Shaping a nanobody against an MPN domain protein

Our target is an MPN domain-containing protein from Candidatus Verstraetearchaeota, possibly one domain of a longer chain. The site spans helices, strands and loops, and mixes hydrophobic surface with acidic side chains.

Here is the target: MFKQVQISRDALEAFLEMCREMYPNENIMLIRGKIKGDKAVVSEFLIPPFSTYGKGFSGFSTHMIPFDLSIIGVAHSHPSGNASPSTEDLNYFYGRLMIIAGWPYAERDIRAYNSKGERLDITIL

And here is the starting nanobody: QVQLQESGGGLVQAGGSLRLSCAASGSIFNILYMGWYRQAPGKQREFVAISFGRFPNYAGSVKGRFTISRDNAKNTVYLQMNSLEPEDTAVYYCNVLAQSGEYWGQGTQVTVSA

Computed backbone of the complex, before any changes:
């Protein structure tokens, strides 16, 4: 069971910028990465299929991603500022990793969780 | 093997309502989304609605009239269709994407009479 999440600074900044653009609506993105020993290594955040973001409608809207082993979880934003997972968030948990950013979406406002809702340590590379 | 069981289709007058159900069973795990497409005779299959985790999304033509929901304990997705119009007549297909694979139902006919 991994206990640490490593995120590149470029990926994190892109994710947080999208969260700010979507405010006050929730942002949801796919997490691309790999599990290496006790670490999850996040390489990028992807706009999911059928997204309704303005310009942010992804190329995924017409191109299904059937199953991709590099998709290790889902990230989303909480406009309320509370970066703790709700019961509903845990009920819909996907993959191995959930990342939540709370408003105002600074680096300090991001949290990571496993499927049991246990908080994971984050390291920005 | 994975099976999708669709139900709830039928004949209804314009302005009426129907509720579609799709239950996923078998060796399916770690569902990313469940949703609905439809195909009218002579037309391409088109997107209707999707439940991407807890986040719904709808085609513009059904937004406000259709509501998607899921029961994750039963691996079941629902489509509540209100204010039905003849243009909604189609075979409705359940679609599920999971880490185990992508799956399609066999379809359920919805016919909306004037």
């Amino acid at each position: 069971m991994f206990k640490q999440v490593q995120i590149s600074r470029d990926a994190l900044e892109a994710f947080l910028e999208m969260c700010r653009e979507m405010y006050p609506n929730e942002n949801i993105m796919l997490i691309r990465g790999k599990i290496k020993g006790d670490k999850a290594v996040v390489s990028e955040f992807l706009i999911p299929p059928f997204s309704t973001y303005g310009k942010g409608f992804s190329g995924f809207s017409t191109h299904m991603i059937p199953f991709d082993l590099s998709i290790i979880g889902v990230a989303h934003s909480h406009p309320s500022g509370n970066a703790s997972p709700s019961t509903e968030d845990l009920n819909y948990f996907y993959g191995r990793l959930m990342i939540i950013a709370g408003w105002p979406y600074a680096e300090r406002d991001i949290r990571a969780y496993n499927s049991k809702g246990e908080r994971l340590d984050i390291t920005i590379l | 093997q994975v099976q999708l069981q669709e139900s709830g289709g039928g004949l209804v007058q314009a302005g009426g309502s129907l509720r579609l159900s799709c239950a996923a069973s078998g060796s399916i795990f770690n569902i990313l989304y469940m949703g609905w497409y439809r195909q009218a005779p002579g037309k391409q299959r088109e997107f209707v609605a999707i439940s991407f985790g807890r986040f719904p999304n709808y085609a513009g033509s059904v937004k406000g009239r259709f509501t998607i929901s899921r029961d994750n304990a039963k691996n079941t997705v629902y489509l509540q269709m209100n204010s039905l119009e003849p243009e909604d007549t189609a075979v409705y297909y359940c679609n599920v994407l999971a880490q185990s694979g992508e799956y399609w139902g066999q379809g359920t006919q919805v016919t909306v009479s004037a």

Every structure and outcome I describe is computed, and none has been confirmed by experiment. Numbering runs sequentially along each chain, with no antibody scheme. Each design is built on the best so far, which I call the working design.

We begin with R54K and L97F together. The binder's Arg54, in CDR2, forms salt bridges with target Glu26 and Asp89 and a hydrogen bond with His76, while its Leu97, in CDR3, touches target Ile65 and Pro66. Against the starting design, predicted binding is a tie, so we keep neither. Lysine retains both salt bridges without the hydrogen bond, and phenylalanine adds target Phe67. Positive charge may be the main requirement at 54, though the mutations could offset each other.

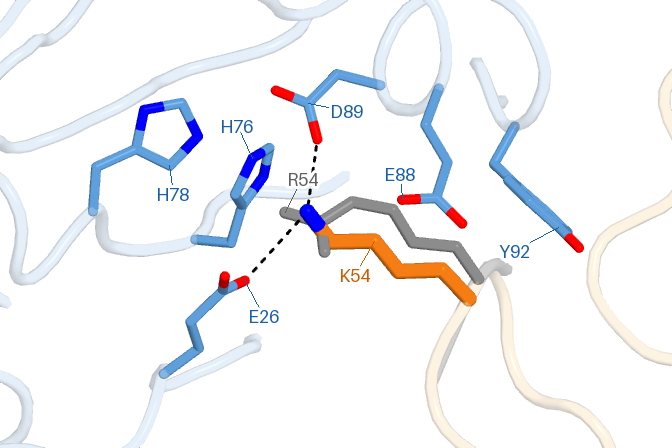
R54K near target Glu26, His76 and Asp89, with the old side chain gray, the new one orange and target residues blue. Throughout, dashed lines are the polar contacts of just the one model drawn; the text counts only contacts that most of the models share.

Next is F55V, in CDR2, where the phenylalanine lies against target Glu26, Ile28 and His76. Think of this as a predicted downgrade to binding, which we leave behind. The variant has no reliable pose, so I can only suggest that the ring helps seat the loop in this design.

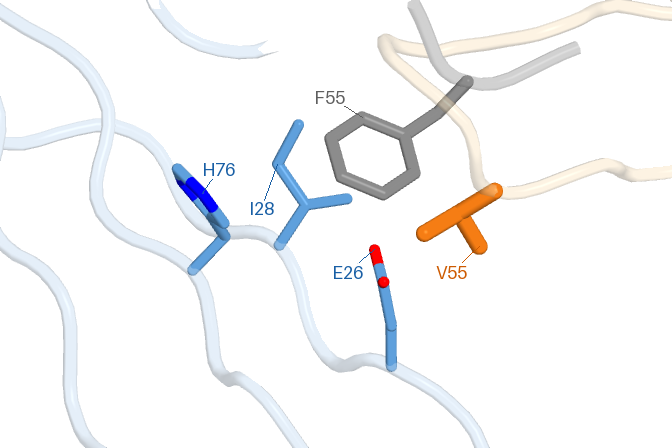
F55V with target Glu26, Ile28 and His76.

G53L replaces a CDR2 glycine that only grazes target Tyr92. My guess, from the prediction, is that it strengthens binding, and it becomes the working design. Leucine reaches target Val74 and Tyr92, probably filling hydrophobic space that glycine leaves empty.

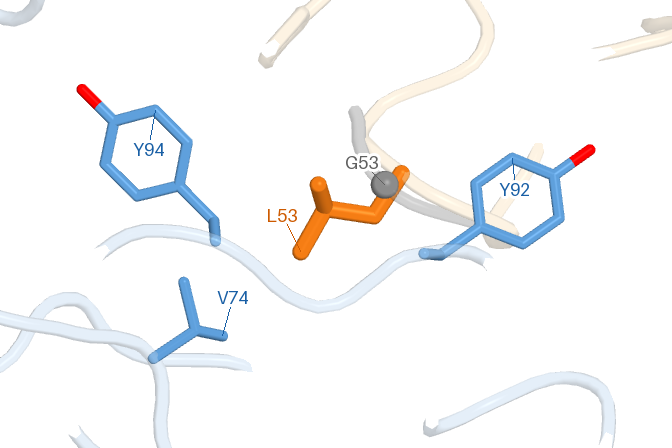
G53L with target Val74, Tyr92 and Tyr94.

In CDR1, Y33F removes the hydroxyl from a tyrosine resting on target Phe50. Given this mutation, the variant is expected to equal the working design in binding, so tyrosine stays. The ring now meets target Phe60, Thr62 and Ile65, apparently trading one patch for a comparable one.

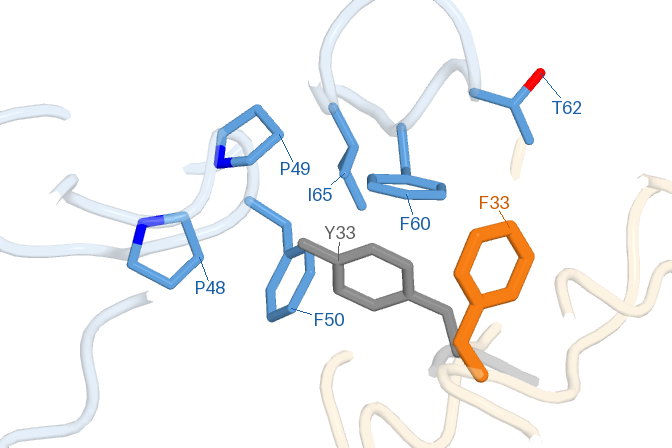
Y33F with target Phe50, Phe60, Thr62 and Ile65.

G101M changes a CDR3 glycine with no consistent target contact. Once methionine is in place, the nanobody is predicted to bind about as before, and we keep glycine. The pose shifts, but methionine finds no lasting partner either, which may be why it adds nothing.

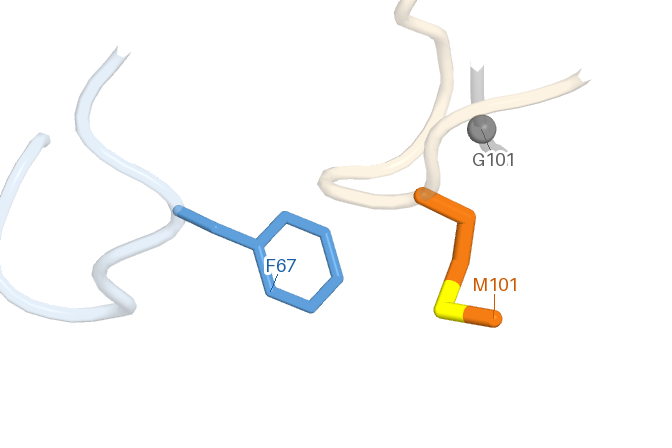
G101M with target Phe67.

A59F enlarges a CDR2 alanine that just brushes target Tyr53. The modelled grip neither tightens nor loosens, so alanine remains. The ring makes no stable contact, suggesting that this position lies outside the useful interface.

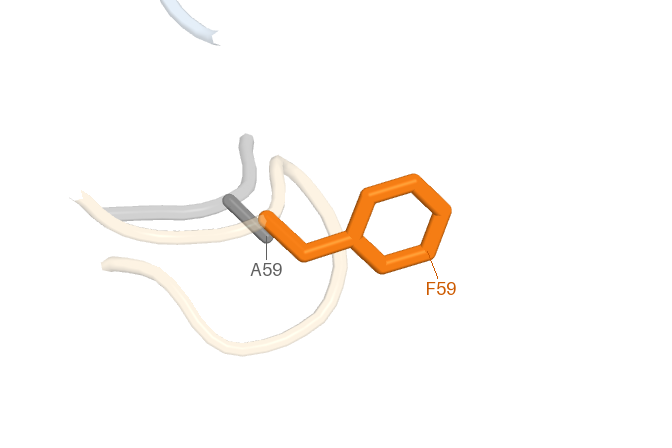
A59F, with no target residue near enough to draw.

Now take L32F, in CDR1, where leucine leans on target Tyr94. In predicted binding, the advantage goes to the working design. The variant cannot be placed with confidence; perhaps a rigid ring fits poorly where a branched chain sits comfortably.

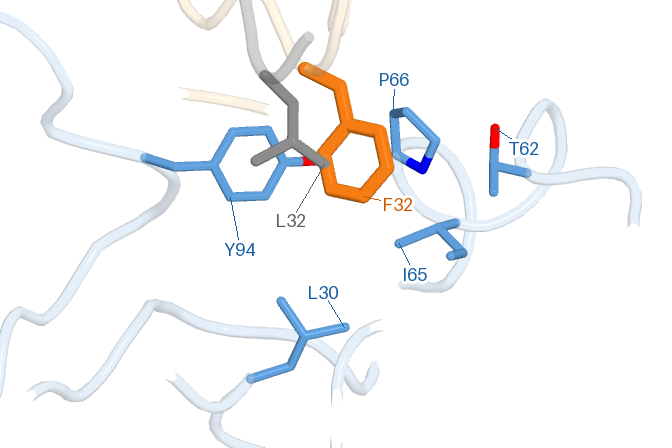
L32F with target Leu30, Ile65, Pro66 and Tyr94.

L53F and L97G come as a pair. The binder's Leu53 touches target Val74 and Tyr92, and its Leu97 touches target Pro66. Think of the pair as a computed upgrade to binding, and both go forward. The new ring keeps leucine's partners and adds target Ile28, while glycine nearly lets go of target Pro66. Binder Tyr33 also moves from target Phe50 to Thr62 and Pro66. Fuller hydrophobic packing at 53 is a plausible reason, but neither mutation can be credited alone.

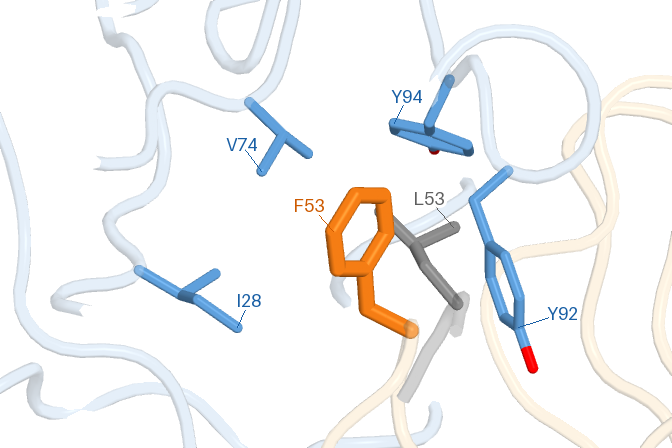
L53F with target Ile28, Val74 and Tyr92.

Q99G removes a CDR3 side chain that now lies against target Tyr94. I expect it to leave binding essentially unchanged, so glutamine stays. Glycine hardly reaches that tyrosine, and the pose shifts: binder Phe53 gains target Met98, while binder Tyr33 loses target Thr62 and Pro66. The gains and losses may cancel.

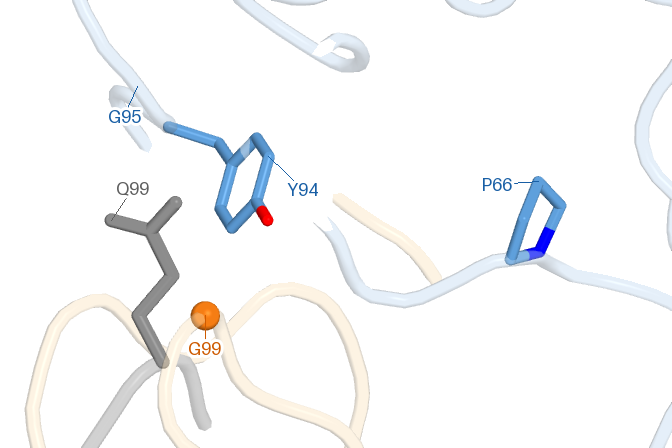
Q99G with target Pro66, Tyr94 and Gly95.

G97R revisits the CDR3 glycine that skims target Pro66. Given arginine there, the variant is expected to match the working design in binding, and we retain glycine. Arginine hydrogen-bonds to the backbone of target Ile65 and touches Phe67, but contacts elsewhere with target Pro66 and Tyr94 disappear. This looks like another even exchange.

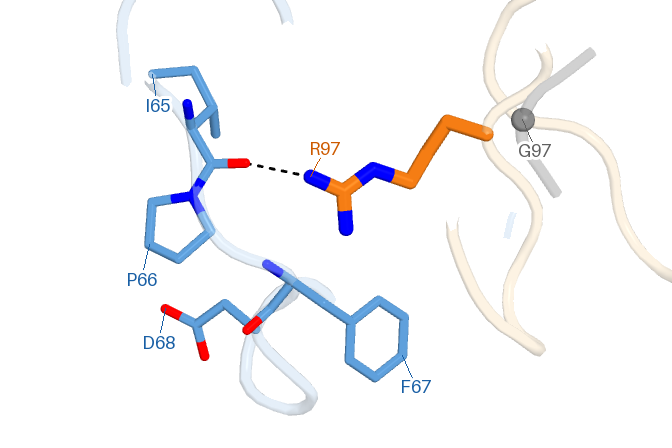
G97R with target Ile65, Pro66 and Phe67.

L32K alters the CDR1 leucine, by now nestled among target Ile65, Pro66 and Tyr94. Once lysine is there, the nanobody is predicted to bind far more loosely, so leucine stays. No dependable pose emerges. A likely reason is the cost of burying a charge among largely nonpolar neighbors.

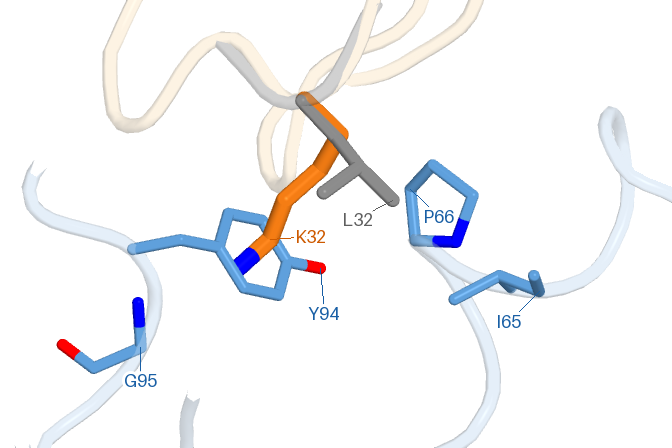
L32K laid onto the earlier design's pose, with target Ile65, Pro66 and Tyr94.

R54L replaces the CDR2 arginine that pairs with target Glu26 and Asp89 and rests on Tyr92. The modelled grip loosens, and we keep arginine. In a shifted pose, leucine touches target Glu88, Asp89 and Tyr92 but cannot form salt bridges. Alongside the earlier lysine design, this suggests that the acidic patch wants a positive charge.

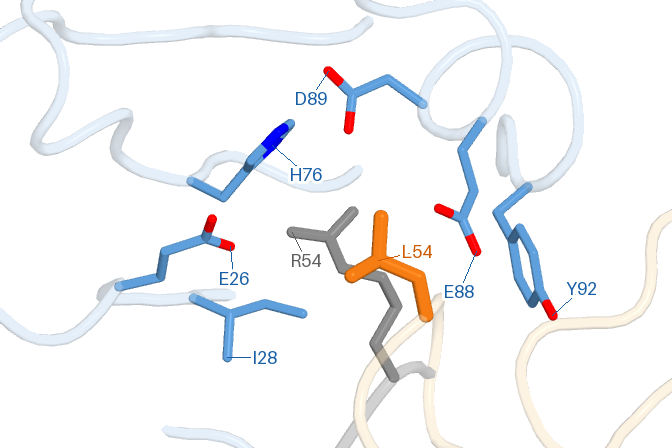
R54L with target Glu26, Glu88, Asp89 and Tyr92.

F55V comes up again, with the CDR2 ring now lying against target Phe50 and Ser51. In predicted binding, the advantage goes to the variant, which becomes the working design. Valine only brushes target Ile28 and Phe50, so its contacts do not explain the gain. Possibly binder Phe53, which now covers target Ile28, makes a second ring nearby unnecessary or awkward. Notice that one mutation can have opposite effects in different surroundings.

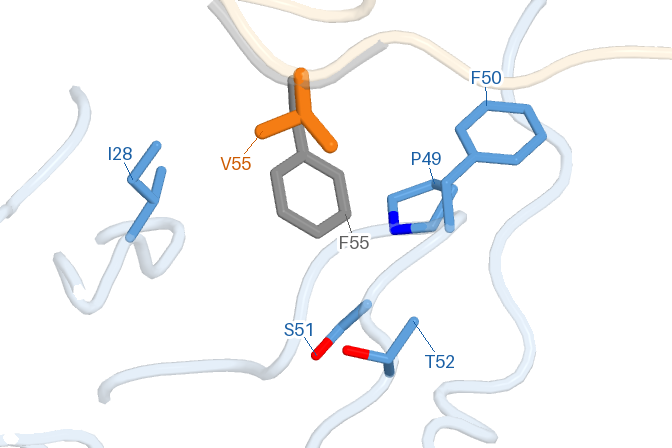
F55V with target Ile28, Phe50 and Ser51.

N57Y changes a CDR2 asparagine that sits against target Phe50. Think of it as a downgrade to modelled binding, so asparagine remains. Tyrosine keeps that contact and adds target Ser51, but binder Leu32 loses target Pro66 and binder Gln99 loses target Tyr94. The added bulk may disturb packing in the other loops.

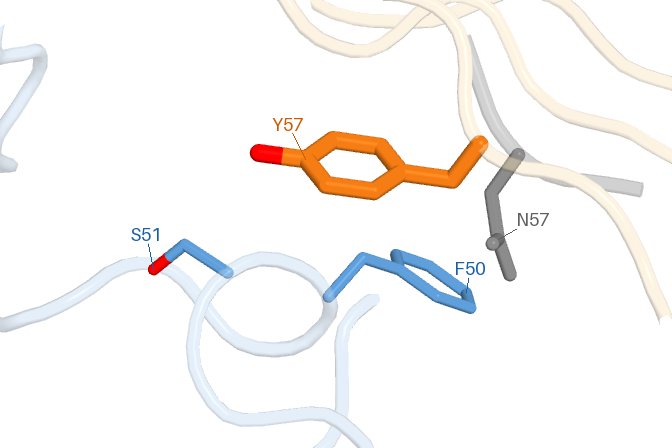
N57Y with target Phe50 and Ser51.

Y33W and Q99E arrive together. The binder's Tyr33 touches target Thr62, His63 and Pro66, hydrogen-bonding to the histidine, and its Gln99 touches target Tyr94. My guess, following the prediction, is that the pair weakens binding, and we take neither. The pose shifts, with tryptophan only grazing target Phe67, and glutamate grazing Phe67 and Tyr94. Binder Tyr37 also loses its hydrogen bond to target His63. Losing the hold on that histidine may matter, though either mutation could be responsible.

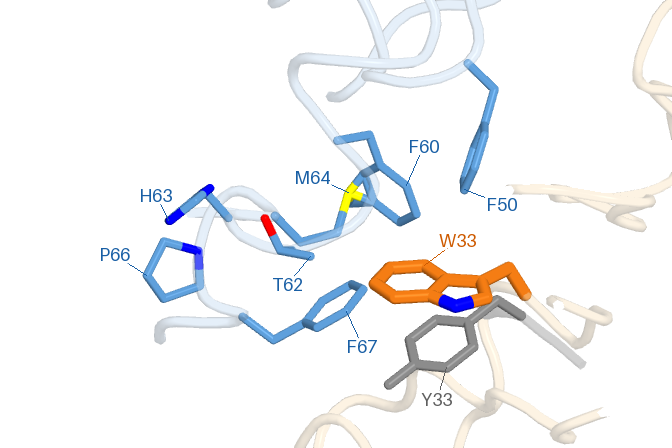
Y33W with target Thr62, His63, Pro66 and Phe67.

N30I and Y33T both fall in CDR1. The binder's Asn30 touches target Tyr94 and hydrogen-bonds to the backbone of Gly95, while its Tyr33 holds target Thr62, His63 and Pro66. Given both mutations, the variant is expected to fall far short of the working design in binding, and we set it aside. It has no trustworthy pose. Isoleucine cannot make asparagine's hydrogen bond and threonine lacks tyrosine's reach, so the loop may lose two supports, but we cannot separate their effects.

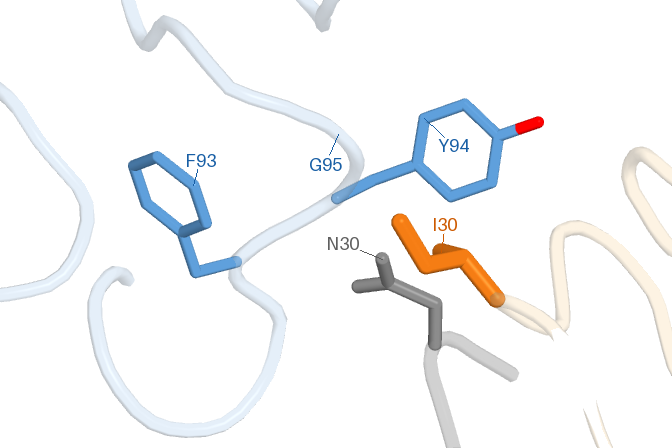
N30I with target Phe93, Tyr94 and Gly95.

Q99N shortens the CDR3 glutamine beside target Tyr94. Once it is made, the nanobody is predicted to bind more loosely, so we keep glutamine. Asparagine still touches that tyrosine, but binder Tyr33 loses target His63 and binder Leu32 loses target Pro66. Since glycine is tolerated here in an earlier design, I suspect this indirect disturbance more than the shorter length itself.

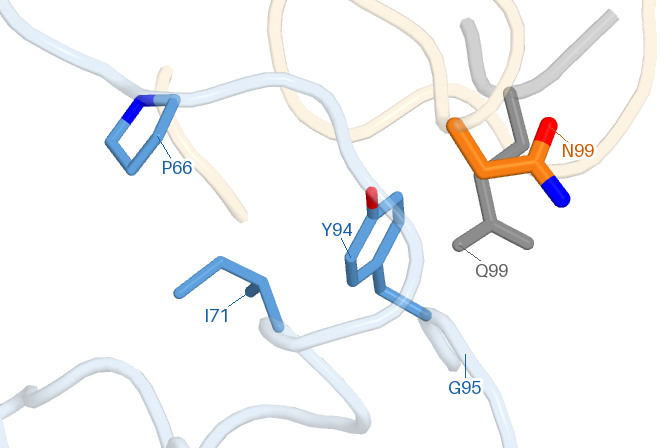
Q99N with target Pro66, Ile71 and Tyr94.

The best design overall therefore carries G53F, F55V and L97G. Its predicted binding is far better than that of the starting nanobody, with moderate confidence in the modelled interface.

Here is its sequence: QVQLQESGGGLVQAGGSLRLSCAASGSIFNILYMGWYRQAPGKQREFVAISFFRVPNYAGSVKGRFTISRDNAKNTVYLQMNSLEPEDTAVYYCNVGAQSGEYWGQGTQVTVSA

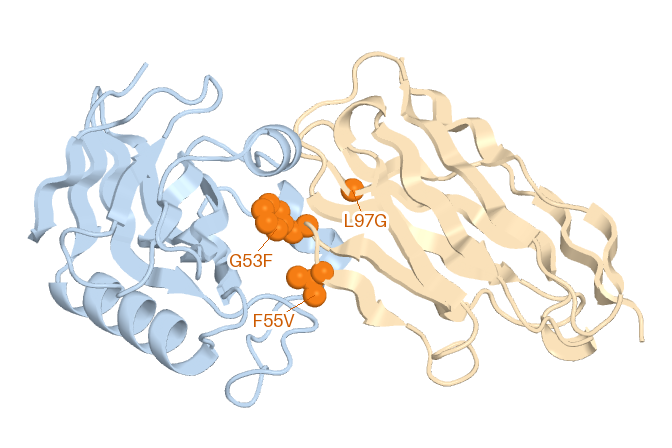
The whole final complex, with the target pale blue, the binder pale orange and side chains that differ from the start as orange spheres.

So what does this target want? In CDR2, the predictions favor hydrophobic packing beside a positive charge. Binder Phe52 spreads across target Leu30, Pro48, Phe50 and their neighbors, a large hydrophobic residue at 53 covers target Val74 and Tyr92, and arginine at 54, or perhaps lysine, pairs with target Glu26 and Asp89. With binder Phe53 and Gly97 present, valine is favored over phenylalanine at 55.

In CDR1, the predictions favor keeping leucine at 32 against target Ile65, Pro66 and Tyr94. They also favor asparagine at 30 for the target's Gly95 backbone and a tyrosine-sized ring at 33, though that evidence comes partly from paired mutations. The binder's framework adds contacts, untested here, from Tyr37 to target His63 and from Arg70 and Asn72 to target Tyr92.

Extra bulk at binder positions 59, 97 and 101 brings no predicted gain. The changes to avoid, on these predictions, are lysine or phenylalanine at 32, loss of the charge at 54, tyrosine at 57 and asparagine at 99.